The target is an acyl carrier protein from Streptomyces: MSSSSAQVSALLVNRFGVEADEIQAGTRMSDLDLDSLALVEFTLVAEQEFGVKLSDEEVSPENTVEEIAGLIDAKIAGDKALR

The starting design is a 94-residue minibinder: SIRAVIDAAKRLVDVLARFPEYPKVRRARRTLLRIIEQLQQYPPDATSEDVRQLYRKAARVADLLQEELGRKIKDEDFRRSRRALRDAAVAALN

The site centres on a target helix that exposes hydrophobic Leu37, Val40 and Leu44, bordered by acidic Asp35, Glu41, Glu47 and Asp56. The binder covers it with its second and third helices. All structures and binding outcomes here are computed, and none has been measured. Each mutant is compared with the parent sequence, meaning the best design so far, and substitutions are always in the binder.

The first mutant has histidine in place of Gln53, in the third helix, and its predicted affinity is higher. Glutamine only grazes the target's Ser55, whereas histidine hydrogen-bonds to the target's Glu47 and rests against its Lys53. A ring that can both pack and donate a hydrogen bond seems to suit this charged edge. This becomes the parent sequence.

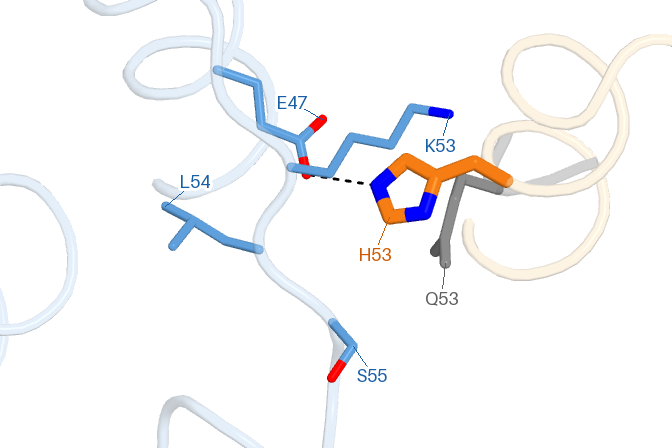
Histidine (orange) in place of Gln53 (gray), with the target's Glu47, Lys53, Leu54 and Ser55 (blue). Only one of the repeated predictions is pictured each time, with dashes for its possible hydrogen bonds; only those that persist from model to model count as bonds in the text.

Leucine in place of Arg34, in the second helix, together with glutamine in place of His53, leaves predicted affinity about the same. Leucine gives up a salt bridge to the target's Glu41, but escapes its like-charged Arg15 and packs on its Leu44. Since glutamine undoes the earlier gain, leucine may be compensating. The parent sequence stays.

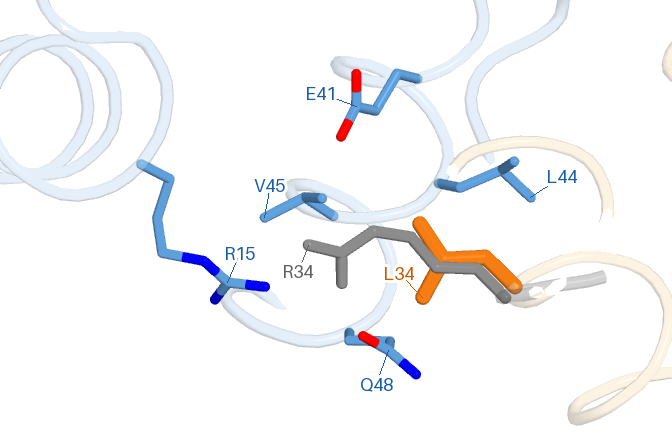
Leucine in place of Arg34, with the target's Arg15, Glu41 and Leu44.

With serine in place of Gln38 and leucine in place of Lys57, the mutant is expected to be a much weaker binder. Lys57, in the third helix, lies across the target's Val40 and Leu44, hydrogen-bonds to its Thr43 and Leu54 backbone, and forms a salt bridge with its Glu47. Leucine keeps only the packing. That is the likelier cause, as Gln38 has little contact to lose.

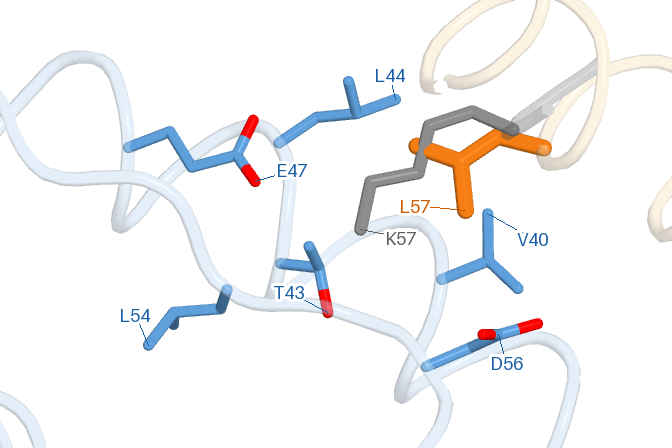
Leucine in place of Lys57, with the target's Val40, Thr43, Leu44, Glu47 and Leu54.

Predicted affinity is lower with asparagine in place of Lys57 and isoleucine in place of Val61. Isoleucine meets the target's Leu37 and Val40 just as valine does. Asparagine, short and neutral, makes none of lysine's polar contacts, suggesting that position 57 needs reach and charge.

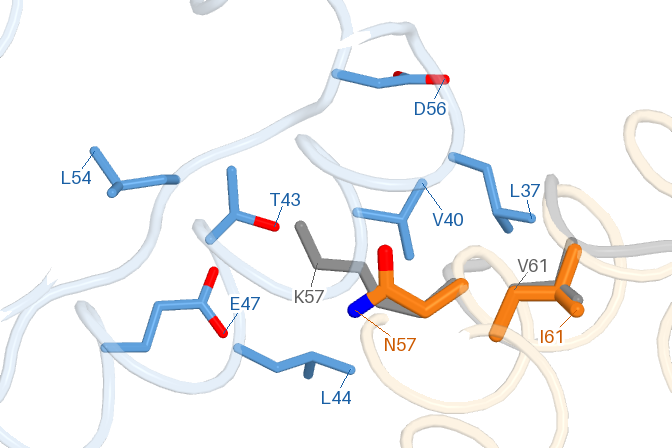
Asparagine and isoleucine in place of Lys57 and Val61, with the target's Leu37, Val40 and Glu47.

Phenylalanine in place of Arg27 and glutamate in place of Arg30 give a mutant expected to be a weaker binder. Both second-helix arginines lose their salt bridges to the target's Glu41, and phenylalanine misses its Leu37. Glutamate also sets a negative charge beside that acid, probably adding repulsion.

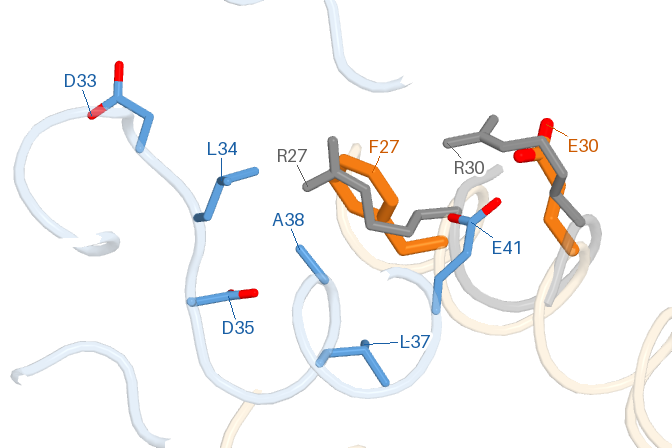
Phenylalanine and glutamate in place of Arg27 and Arg30, with the target's Leu37, Ala38 and Glu41.

Next come aspartate in place of His53 and arginine in place of Lys57, and predicted affinity is lower. Arginine reproduces lysine's contacts. Aspartate pairs with the target's Lys53 but drops the hydrogen bond to its Glu47, and packing elsewhere on its Val40, Leu44 and Asp56 is lost. Either substitution could be responsible, and a new salt bridge is evidently no guarantee.

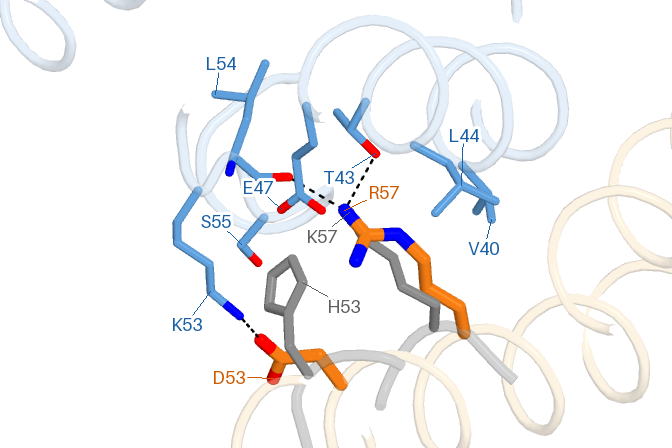
Aspartate and arginine in place of His53 and Lys57, with the target's Thr43, Glu47 and Lys53.

Threonine in place of Ala28 makes little difference to predicted affinity. Alanine sits against the target's Leu37, while the larger threonine only brushes it. Neighbouring contacts with that leucine shift, for no net benefit, and alanine stays.

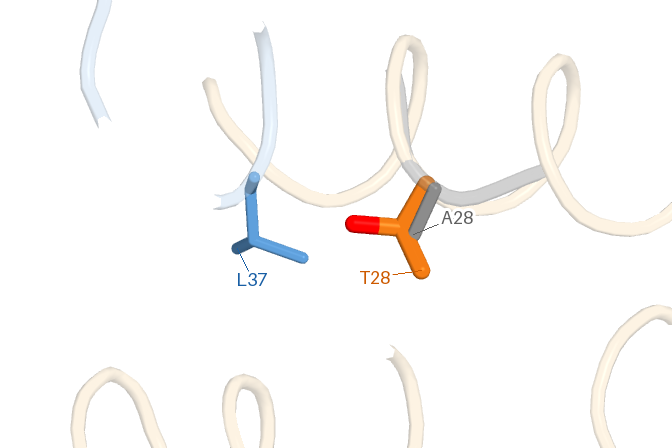
Threonine in place of Ala28, with the target's Leu37.

Predicted affinity is also essentially unchanged with tyrosine in place of Arg34. Tyrosine trades the salt bridge to the target's Glu41 for packing on its Leu44 and a hydrogen bond to its Gln48. The position appears not to need a charge, but the parent sequence is kept.

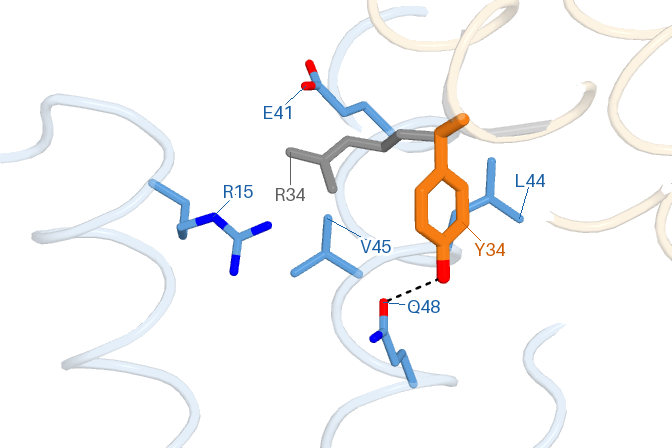
Tyrosine in place of Arg34, with the target's Glu41, Leu44 and Gln48.

A mutant with tyrosine in place of Arg56 and valine in place of Leu64, both in the third helix, has much lower predicted affinity. Position 56 remains marginal, and valine still meets the target's Ser36 and Leu37, although the binder's Thr31 loses touch with the target's Val40. These contacts hardly explain the drop. Valine, shorter and less helix-friendly than leucine, may fit less well.

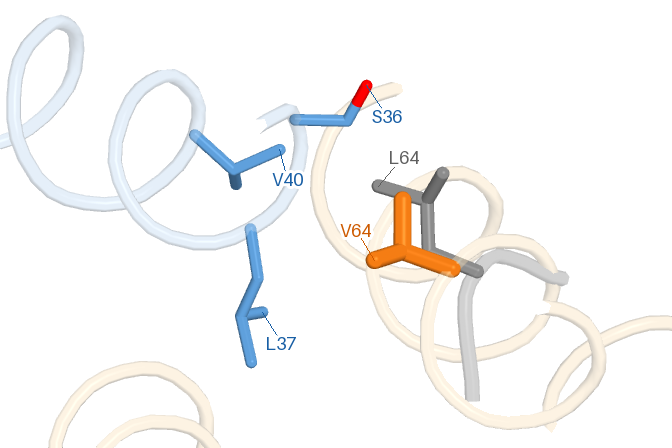
Valine in place of Leu64, with the target's Ser36, Leu37 and Val40.

Serine in place of His53 is expected to make a weaker binder. It scarcely reaches the target's Glu47 and loses both the hydrogen bond and the packing on the target's Lys53. As with glutamine, offering a polar group is apparently not enough.

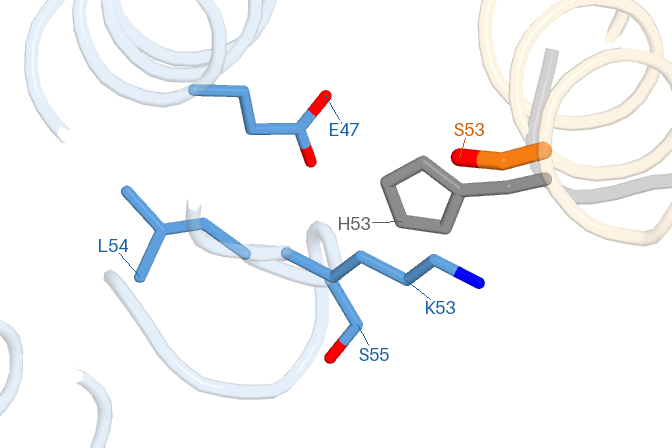
Serine in place of His53, with the target's Glu47 and Lys53.

With lysine in place of Arg56, predicted affinity holds steady. Both side chains are positive and only skim the target's Asp56, so little changes, and arginine remains.

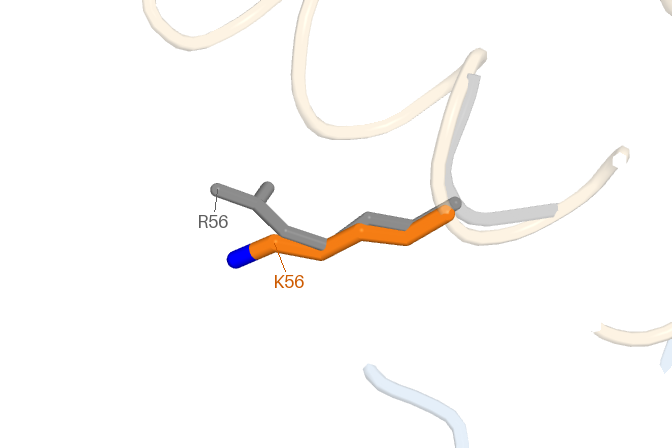
Lysine in place of Arg56, with no target residue near enough to show.

Combining leucine in place of Arg34 with arginine in place of Gln38 yields a mutant expected to be a stronger binder. Leucine again packs on the target's Leu44, free of the repulsion from its Arg15. One helical turn along, where glutamine makes only glancing contact, arginine lies against the target's Leu44 and Gln48, hydrogen-bonding to the former's backbone and to the latter. Both may contribute, and this becomes the parent sequence.

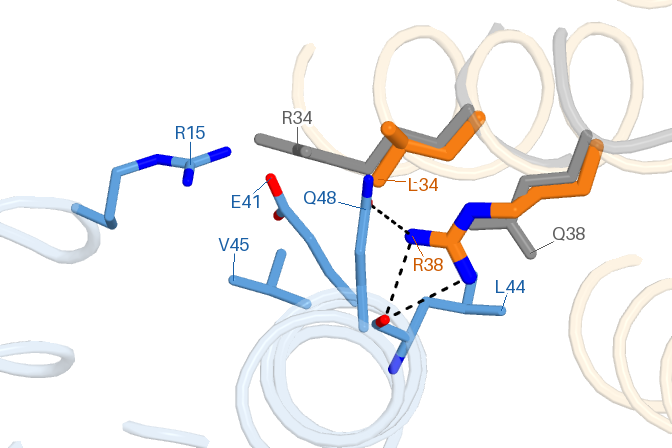
Leucine and arginine in place of Arg34 and Gln38, with the target's Arg15, Leu44 and Gln48.

Valine in place of Arg27 and tyrosine in place of Arg30 leave predicted affinity roughly level, and are not adopted. Both salt bridges to the target's Glu41 go, but valine packs on its Leu37 and tyrosine on Glu41 itself. The bridges thus look replaceable, hinting that the earlier loss at these positions came from the glutamate or the phenylalanine.

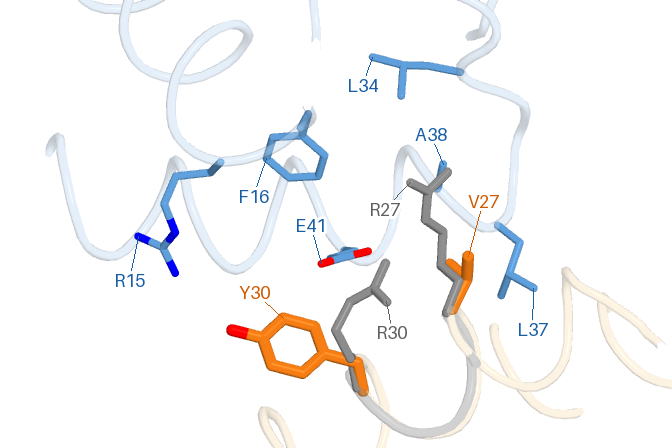
Valine and tyrosine in place of Arg27 and Arg30, with the target's Leu37 and Glu41.

Aspartate in place of Arg83, in the fourth helix, has no clear effect on predicted affinity. Neither residue makes lasting contact with the target, which probably explains why the charge reversal is tolerated. It is not kept.

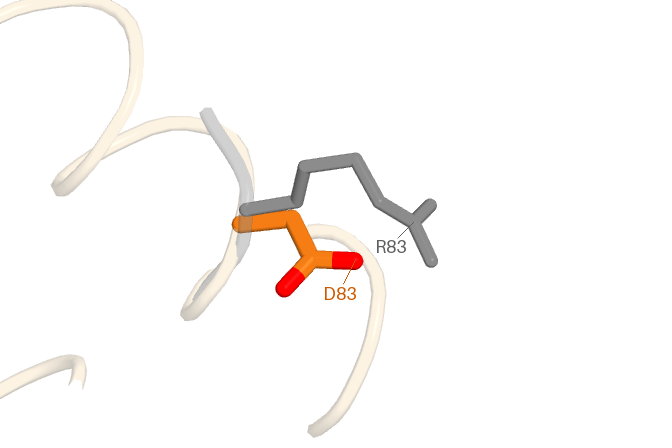
Aspartate in place of Arg83, with no target residue close enough to draw.

Predicted affinity is far lower with lysine in place of Thr31 and arginine in place of Lys57. The mutant cannot be placed reliably on the target, so its contacts are unknown. Thr31, in the second helix, normally nestles against the target's Val40 and Glu41. Arginine at 57 kept its contacts earlier, so suspicion falls on a long, charged lysine crowding this central spot.

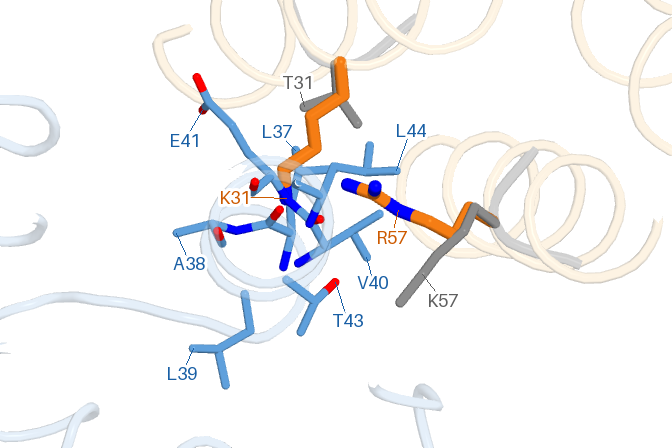
Lysine and arginine in place of Thr31 and Lys57, overlaid on the earlier design's pose, with the target's Val40, Glu41 and Leu44.

The mutant with lysine in place of Arg27 and glutamate in place of Ala28 is expected to be a far weaker binder. Lysine loses the salt bridge to the target's Glu41 and the packing on its Leu37 and Ala38. Glutamate presses a charge against that hydrophobic leucine, plausibly a costly mismatch, though the two effects cannot be separated.

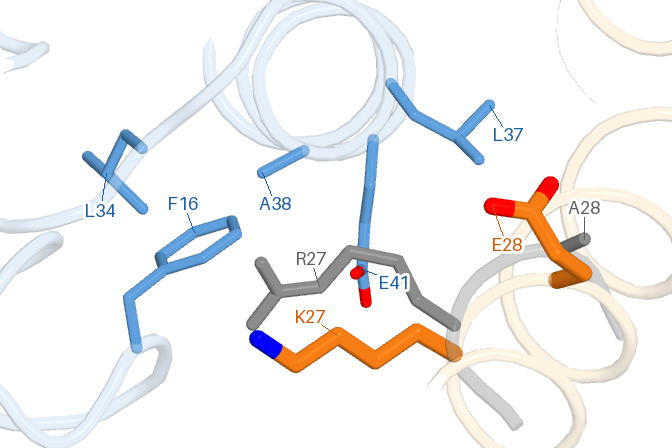
Lysine and glutamate in place of Arg27 and Ala28, with the target's Leu37, Ala38 and Glu41.

With leucine in place of Tyr42 and lysine in place of Glu68, predicted affinity is higher. Position 42, in a loop, has no persistent target contact either way. In the third helix, Glu68 sits near the target's like-charged Asp35, and lysine turns that repulsion into a salt bridge, the likelier source of the gain. Both substitutions are kept.

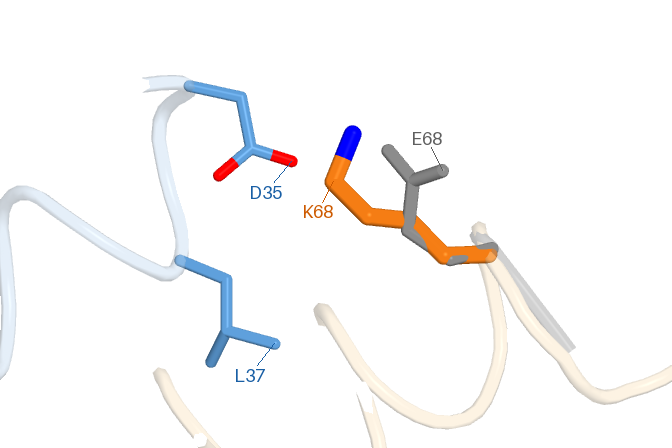
Lysine in place of Glu68, with the target's Asp35 and Leu37.

This mutant is the best overall, carrying Leu34, Arg38, Leu42, His53 and Lys68. Its interface is modelled with confidence, and its predicted affinity is far higher than the starting design's: SIRAVIDAAKRLVDVLARFPEYPKVRRARRTLLLIIERLQQLPPDATSEDVRHLYRKAARVADLLQEKLGRKIKDEDFRRSRRALRDAAVAALN

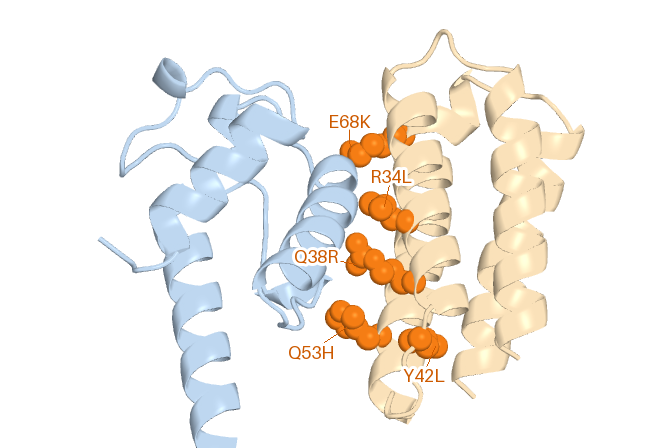
The whole final complex, with the target pale blue, the binder pale orange and side chains that differ from the start as orange spheres.

The predictions favor a binder that covers the target's Leu37, Val40 and Leu44 with small residues at 28 and 31 and hydrophobic ones at 34, 35, 61 and 64. Around these, they favor long, positive side chains facing the target's acids: the binder's Lys57 toward Glu47 and Asp56, and its Lys24 and Lys68 toward Asp35. The binder's His53 and Arg38 add hydrogen bonds at the edge, while positions 27 and 30 accept arginines or neutral residues that preserve the packing. The predictions argue against acids near the target's own, charged residues at 28 or 31, and shorter side chains at 53, 57 and possibly 64.